The target is a thioesterase from Lysobacter, with this sequence: MQDVRAMLADHLDTIPMVRAMQVGLGDIEPARLVLHAPLAANLNDKGCAFGGSLVSLMTLAGWAWVTTRLHAAGFEGCEVFVADSQVQYLAPLWDDLIAEAVAAEGEDADAFLGTFAQRGKARITVEARVPLPEGGLATTMRARYVAFAKR

Our starting binder is a nanobody, numbered sequentially along its chain: EVQLLESGGGEVQPGGSLRLSCAASGFTFWYAGMSWYRQAPGKQREWVSTISFIGNTKYAESVKGRFTISRDNAKNTLYLQMSSLRAEDTAVYYCAKGRRRSLKGAESEEGVDYWGQGTLVTVKP

A model of the two together, with the target as the first chain:
């Protein structure tokens, strides 16, 4: 039997760039999913967090959150893709990366699952963030995900 | 506001055990690395142990194998399990919130963001 943490870990292990970033799973909760990665594997040329790693980690956190909502609702083998995203880089991060993903304000995760159950396809917007250790945010993302039932 | 409230100190015989607790509030607990420091009478405060946001640990050589740092992120609590206590472990023990979430820079007070008020541990001669 595979729980959701093991399922996500297996998925992430298949992605070469995710392994290079050394992405780890944090909290997995119905309302919130967390990923982390060490700064040492994700440095830019200035010694702070690489912008590509920041957006990749947030995108993966959003993907993982959508995937776990579908898995918890009993849908297996779904395909989840990011359709678009908008990222703001607010401050340099000189520490290990955390990315938190939640449904965007105004989104209804139950409605998303209901539409998916009815039509085999649904969309949901996710907000993700990378917090600074002293408070505030290093980076934010708003991204739209599309889920398809397996054929 | 950040608050760090230590408890669990007291008197103990040599070879005994104690468990210190630190209740944290005023910040997102699991975002930060956490440390224990101690200050014996007449001495400078010294680093004891650090735990990163994801649970990686580091210990001062003098306590390695006898002390165990841990954290419970659901309860916003840091712990120090102390065993095989010796007279030289007598000190005020401080909970500390790190400026970083990782172990980098953990052994230095410059890496400390906020301090607790301390709890006294006395190991009888």
């Amino acid at each position: 039997m595979q729980d959701v943490r093991a399922m996500l870990a297996d998925h992430l292990d298949t992605i070469p760039m995710v392994r290079a970033m050394q992405v780890g799973l944090g909290d997995i909760e119905p309302a919130r999913l967390v990923l982390h990665a060490p700064l040492a594997a994700n440095l830019n040329d200035k010694g702070c967090a690489f912008g590509g790693s920041l957006v990749s980690l947030m995108t993966l956190a959003g993907w993982a959150w959508v995937t776990t909502r579908l898995h918890a609702a009993g849908f297996e083998g779904c395909e989840v893709f990011v359709a678009d995203s908008q990222v703001q880089y607010l401050a340099p991060l000189w520490d290990d990366l955390i990315a938190e993903a939640v449904a965007a304000e105004g989104e209804d995760a139950d409605a998303f699952l209901g539409t998916f159950a009815q039509r085999g396809k649904a969309r949901i917007t996710v907000e993700a963030r990378v917090p600074l250790p002293e408070g505030g945010l290093a980076t934010t993302m708003r991204a739209r995900y599309v889920a398809f039932a397996k054929r | 506001e950040v608050q760090l409230l230590e408890s669990g100190g007291g008197e103990v015989q040599p070879g005994g055990s104690l468990r210190l607790s630190c209740a944290a509030s005023g910040f997102t607990f699991w975002y930060a690395g956490m440390s224990w420091y101690r200050q014996a009478p007449g001495k400078q405060r010294e680093w004891v142990s650090t735990i990163s946001f994801i649970g990686n640990t580091k210990y001062a050589e003098s306590v390695k194998g006898r002390f165990t740092i841990s954290r419970d992120n659901a309860k916003n609590t840091l712990y120090l399990q102390m065993s095989s206590l010796r007279a030289e472990d007598t000190a005020v023990y401080y909970c500390a919130k790190g400026r970083r979430r990782s172990l980098k820079g953990a052994e230095s007070e410059e890496g400390v963001d906020y301090w607790g008020q301390g709890t006294l541990v006395t190991v009888k001669p």

Every structure and binding effect here is a model's prediction, and none comes from an experiment.

## Trial 1: S102D

We begin in the binder's CDR3 loop, where S102 forms a hydrogen bond with target D95. The mutation S102D puts an acid in place of that hydroxyl. The variant ranks worse, and the model cannot place it on the target with confidence. Probably a small, neutral hydrogen-bond donor suits D95 better than another negative charge does. The starting design remains the current lead.

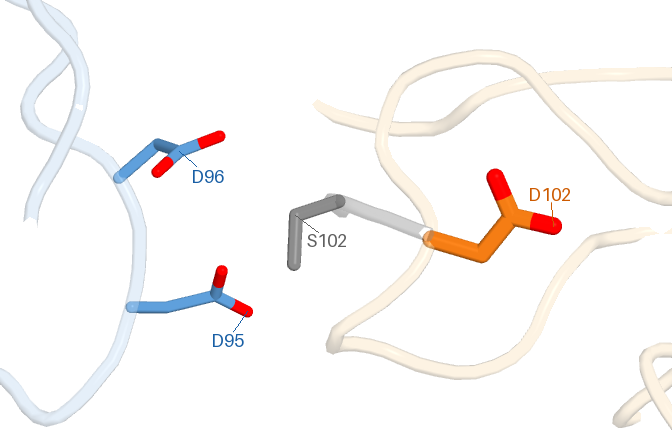
S102D beside target D95 and D96, with the old side chain in gray, the new one in orange and target residues in blue. The close-ups each come from a single predicted structure, whose polar contacts are dashed; some don't hold up in repeat predictions, and the text doesn't count them.

## Trial 2: G111D

Further along CDR3, G111D adds an acidic side chain at a glycine that has no regular contact with the target. By the model, this variant is less likely to bind, so we leave it behind. Its placement is uncertain, and contacts offer no explanation. The loop may need glycine's flexibility, or the charge may be unwelcome near an acidic surface.

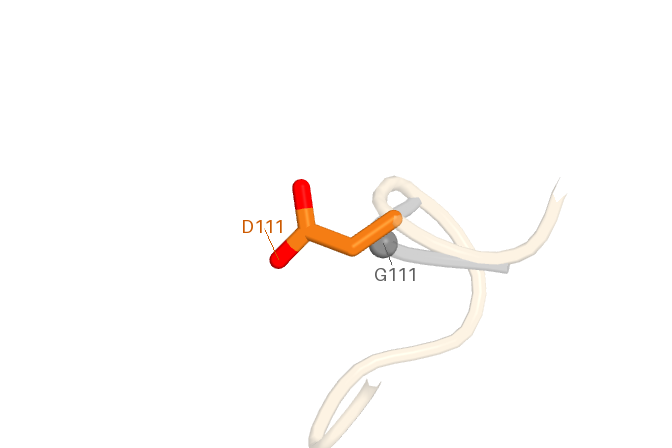
G111D overlaid on the earlier design's pose, with no target residue near enough to draw.

## Trial 3: D113A

Binder D113, also in CDR3, has no consistent partner on the target. D113A trims it to a methyl group and removes its charge. The result ranks better and becomes the current lead.

The alanine only grazes target E134, but binder R99 now rests against that glutamate and forms a salt bridge with it. A reasonable reading is that the aspartate was repelling E134 or competing for the arginine.

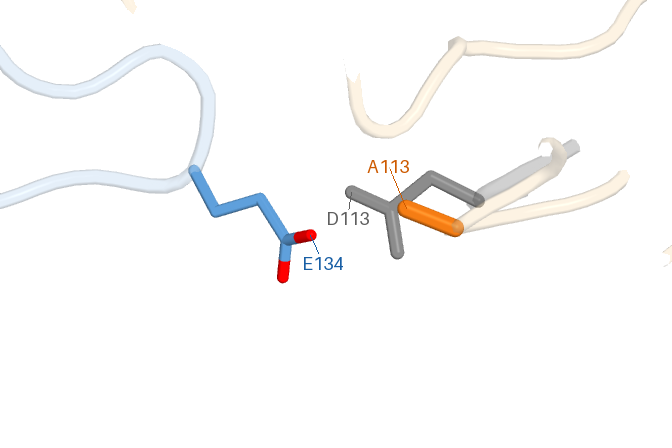
D113A shown with target E134.

## Trial 4: K104E

Now for a charge reversal, K104E, at a CDR3 lysine that makes no sustained contact with the target. This is a far poorer predicted binder, and we keep the lysine. No reliable complex emerges. Repulsion from acids such as target D96 is conceivable, but the contacts do not account for the drop, and it may be particular to this version of the binder.

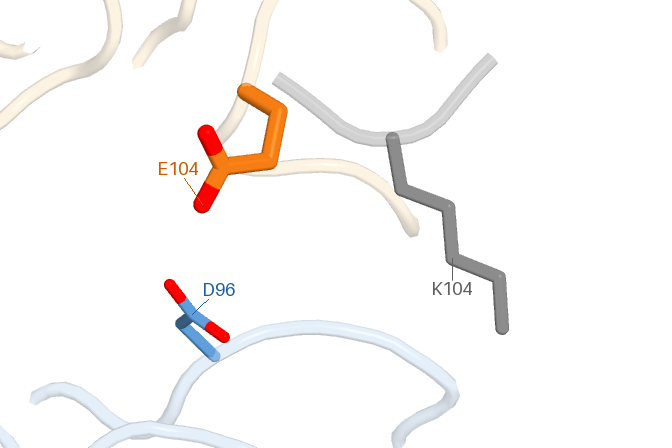
K104E superimposed on the earlier design's pose, with target D96.

## Trial 5: R101V

R101V puts a short, branched hydrocarbon in the middle of the CDR3 contact surface. Consider what the arginine does there. Its backbone hydrogen-bonds to target D95, it lies against target D95, D96, I98 and P133, and it hydrogen-bonds to the target backbone at D96 and P131.

With valine, the design ranks far worse and is dropped. The model finds no convincing way to seat it, presumably because valine has neither the arginine's reach nor its side-chain donors.

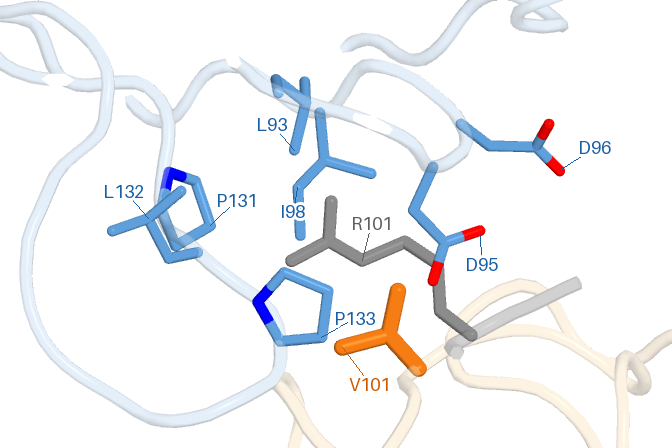
R101V among target L93, D95, D96, I98, P131, L132 and P133.

## Trial 6: S102R

Back to binder S102, which in the current lead hydrogen-bonds to target D95 through both backbone and side chain. S102R offers that acid a positive charge. The model rates the variant far less likely to bind and gives no dependable structure for the complex, so serine stays. Since both charges have now done worse here, the likely requirement is a small side chain with the geometry for a close hydrogen bond.

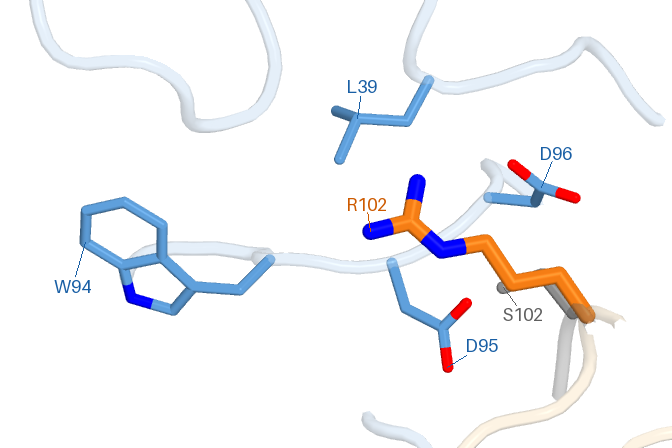
S102R with target L39, W94, D95 and D96.

## Trial 7: R101N

R101N substitutes a polar amide for the binder arginine that stretches from target D95 and D96 across to P131 and P133. It ranks far worse than the current lead, which is unchanged. How this variant would sit on the target is unresolved. Asparagine can donate hydrogen bonds, but it is uncharged and probably too short to span the same distance.

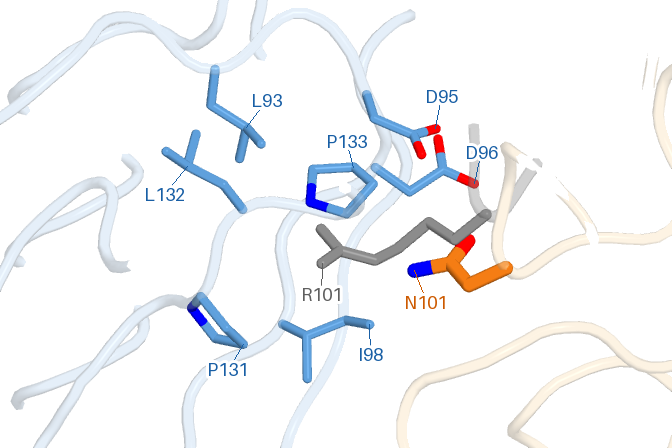
R101N surrounded by target L93, D95, D96, I98 and P131 through P133.

## Trial 8: G98N and A113F

Here two CDR3 mutations arrive together, G98N and A113F. Binder G98 has no stable target contact, while A113 just brushes target E134. The pair gives a better predicted binder, and both mutations pass into the current lead.

Binder F113 now lies against E134, while N98 still has no steady partner across the interface. The ring may supply useful surface against the glutamate's carbon chain, and the asparagine might influence the loop's shape. Neither is tested alone, so we cannot divide the credit.

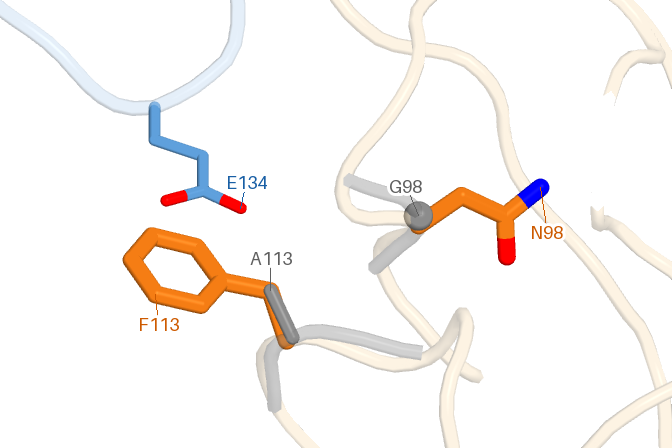
G98N and A113F, with target E134.

## Trial 9: Y31F

Let's move to CDR1, where Y31 sits against target I98 and P131 and hydrogen-bonds to target E100. Y31F removes only the hydroxyl. The variant ranks about the same, and the current lead keeps its tyrosine.

The phenylalanine ring contacts target I98, E100 and P131, and binder W30 picks up a contact with target G26. In this setting the ring seems to do most of the work, or else the added packing offsets the lost hydrogen bond.

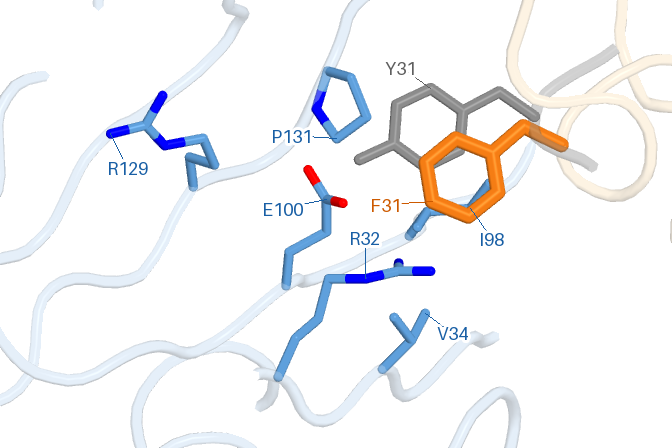
Y31F with target R32, V34, I98, E100, R129 and P131.

## Trial 10: W30S

Next door, binder W30 leans on V34 and I98, hydrophobic residues in the target's strands. W30S exchanges its large ring system for a small hydroxyl side chain. This design is far more likely to bind, by the model, and takes over as the current lead.

S30 hydrogen-bonds to target D27. Notice the neighbor too: binder Y31 gains a hydrogen bond to target R32 and now touches V34. The tryptophan's bulk may have kept CDR1 from settling against the strands, whereas serine leaves room and finds a polar partner of its own.

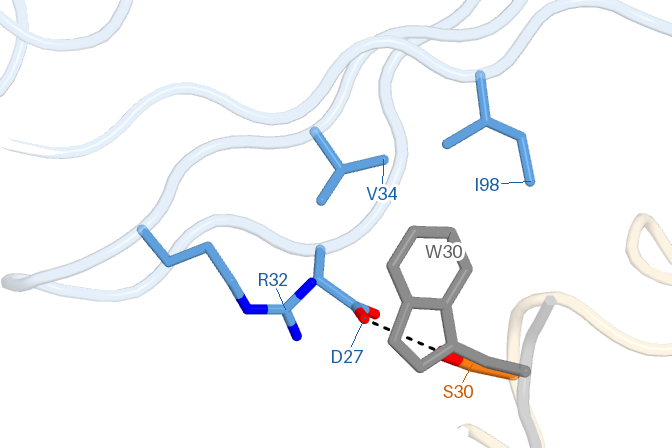
W30S with target D27, R32, V34 and I98.

## Trial 11: R99G and R101T

This trial replaces two CDR3 arginines, through R99G and R101T. R99 makes the salt bridge to target E134, and R101 links the target backbone at D96 and P131. Together the mutations make a far poorer predicted binder, and neither is kept. The model reaches no trustworthy arrangement of the two proteins. Losing long, positive side chains from an acidic patch is a plausible cause, though we cannot say how much each loss matters.

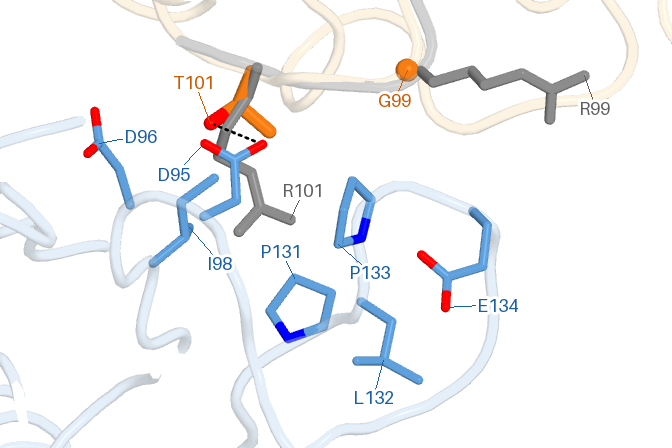
R99G and R101T with target D95, D96, I98 and P131 through E134.

## Trial 12: R101G and L103F

In another CDR3 pair, R101G removes the side chain lying along target D95, D96, I98 and P133, while L103F puts a ring at a position with no persistent target contact. The variant ranks far worse and is set aside. There is no firm bound structure to inspect. The missing arginine could be enough, given the single mutations at that position, but the phenylalanine's own effect is unknown.

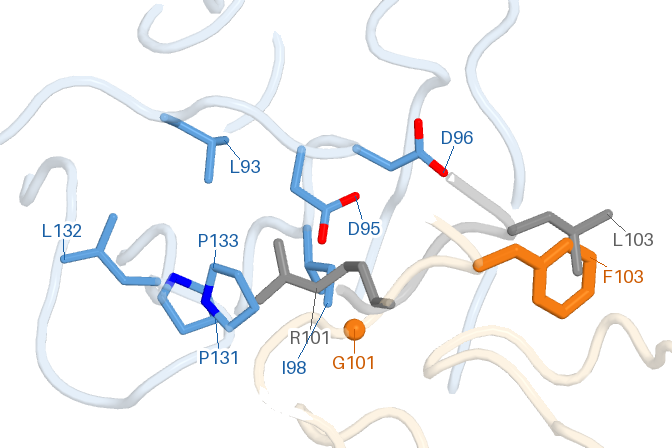
R101G and L103F with target L93, D95, D96, I98 and P131 through P133.

## Trial 13: K104E

K104E returns, now in a binder that also carries W30S, G98N and A113F. The lysine still has no regular target contact. This time the variant is about as likely to bind as the current lead, by the model, and it is not adopted.

The glutamate makes no lasting contact either. Compare the large drop in trial 4: perhaps an interface with more support elsewhere tolerates the charge reversal. A mutation's predicted effect can depend heavily on the rest of the sequence.

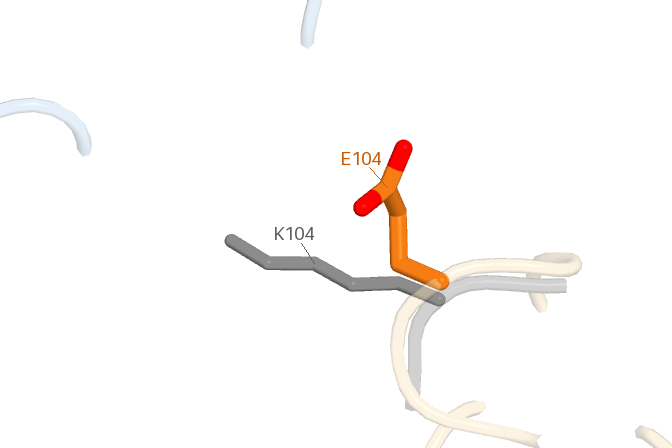
K104E, with no target residue close enough to be shown.

## Trial 14: R101Y

What about a large aromatic residue at binder position 101? R101Y replaces the arginine, with its hydrogen bonds to target D95, D96 and P131. The design ranks worse, so arginine stays.

Tyrosine preserves the backbone hydrogen bond to D95, contacts target D95, I98 and P133, and hydrogen-bonds to the target backbone at P131 and L132. The contacts with D96 disappear. Its length apparently lets it do part of the arginine's job, though it brings no positive charge to these aspartates.

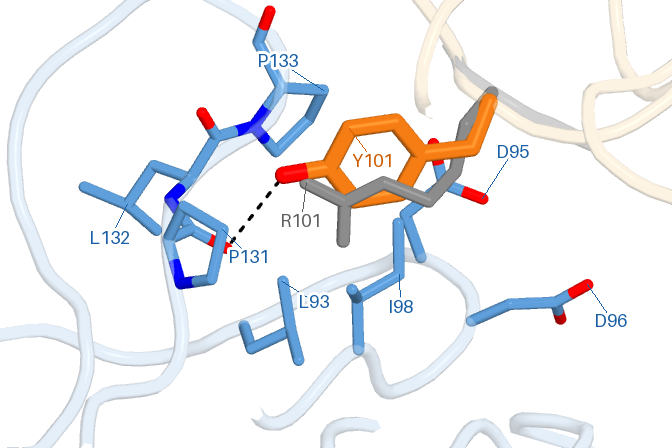
R101Y among target L93, D95, D96, I98, P131, L132 and P133.

## Trial 15: S30N and Y31A

In CDR1, S30N and Y31A come together. The serine hydrogen-bonds to target D27, while the tyrosine hydrogen-bonds to target R32 and E100 and covers V34, I98 and P131. We get a far poorer predicted binder, and the current lead stands.

N30 makes only glancing contact with target D27, R32, V34 and I98, and A31 retains just I98. The loss of both the hydrogen bonds and the ring's packing probably explains the drop, although the two mutations cannot be judged separately.

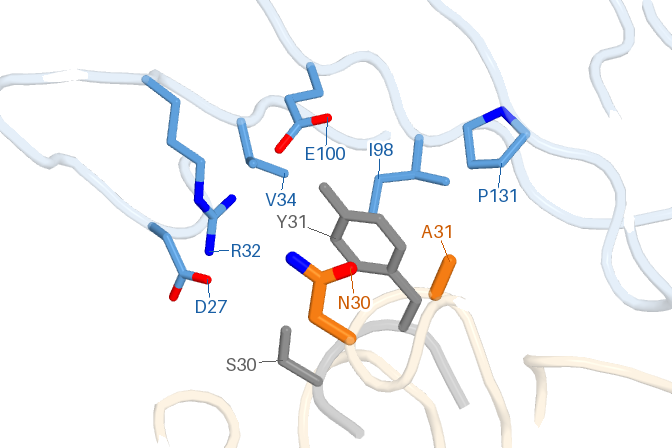
S30N and Y31A with target D27, R32, V34, I98, E100 and P131.

## Trial 16: Y31R

Y31R changes only that binder tyrosine, putting a positive charge where the hydroxyl meets target R32 and E100. By the model, the variant is less likely to bind, and we do not carry it forward.

The arginine forms a salt bridge with target E100 and still touches I98 and P131. However, it loses target R32 and V34, and binder S30 loses its bond to D27. A flat, neutral ring seems to fit this spot better and may help position its neighbor.

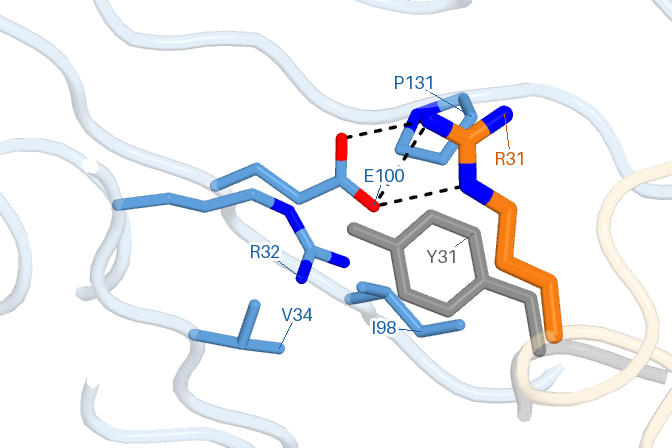
Y31R with target R32, V34, I98, E100 and P131.

## Trial 17: R101N

We see R101N again, on a current lead whose arginine still joins target D95 and D96 to I98, P131 and P133. Once more it ranks far worse and is discarded.

This time we have a structure to read. Asparagine keeps hydrogen bonds and packing at D95 and D96 but no longer contacts I98, P131 or P133. The bond from binder S30 to target D27 also goes. This supports the idea that reach matters here.

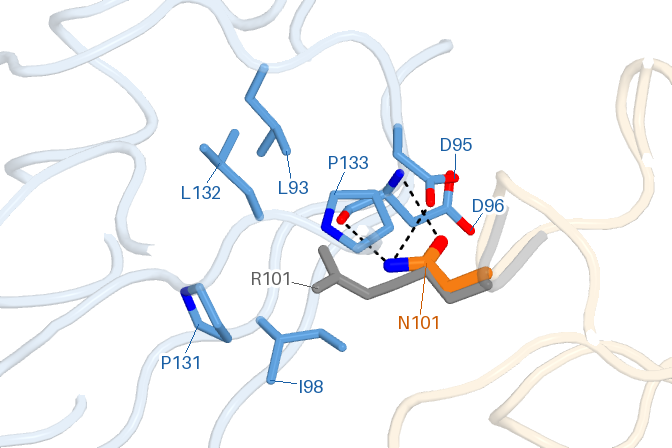
R101N with target L93, D95, D96, I98 and P131 through P133.

## Trial 18: R101V

R101V is also repeated on the current lead, removing the side chain that bonds to the target backbone at D96 and P131. The model finds this variant far less likely to bind and cannot settle on a placement for it. The gains elsewhere in the binder apparently cannot make up for the missing arginine, which stays.

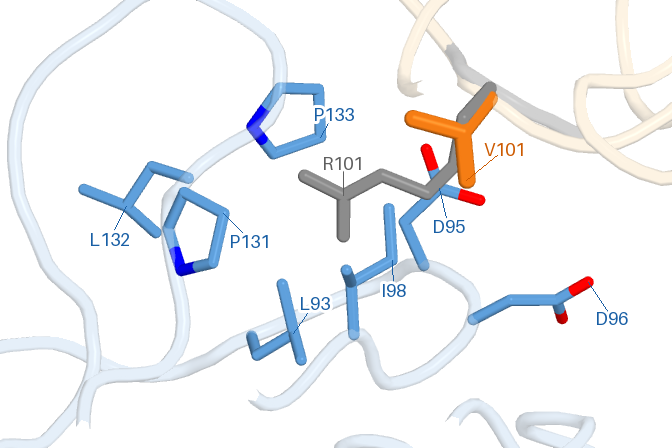
R101V alongside target L93, D95, D96, I98 and P131 through P133.

## The overall best and what the target favors

The best design is the one from trial 10. It carries W30S, G98N and D113F, the last reached by way of alanine, and it is a far better predicted binder than the start, with a confidently modelled interface.

Here is its sequence: EVQLLESGGGEVQPGGSLRLSCAASGFTFSYAGMSWYRQAPGKQREWVSTISFIGNTKYAESVKGRFTISRDNAKNTLYLQMSSLRAEDTAVYYCAKNRRRSLKGAESEEGVFYWGQGTLVTVKP

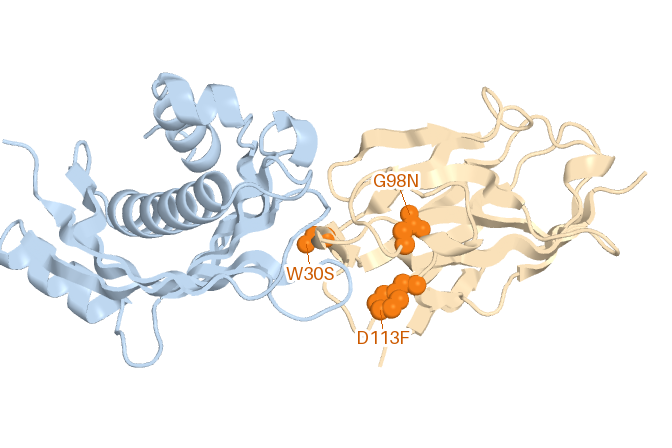
The whole final complex, with the target in pale blue, the binder in pale orange and side chains that differ from the start as orange spheres.

So what do the predictions favor? Against the target's acidic loops, they favor arginine at binder position 101, long enough to connect the backbone at D96 and P131. Beside it, a small serine at 102 bonds to target D95, and binder R100 bonds to the backbone of target W94. Target E134 is best met by binder R99 with an uncharged residue at 113, where phenylalanine does well in company with binder N98.

Against the target's strands, they favor a small hydrogen-bonding residue at binder position 30, facing D27, and an aromatic ring at 31, over V34, I98 and P131. In CDR2, F53 and I54 rest on target H36, and F53 also touches target D96 and I98, though these binder positions, like R100, are never varied.

The predictions argue against tryptophan's bulk at binder position 30, arginine at 31, aspartate at 111 or 113, either charge at 102 and, most consistently, a short side chain at 101.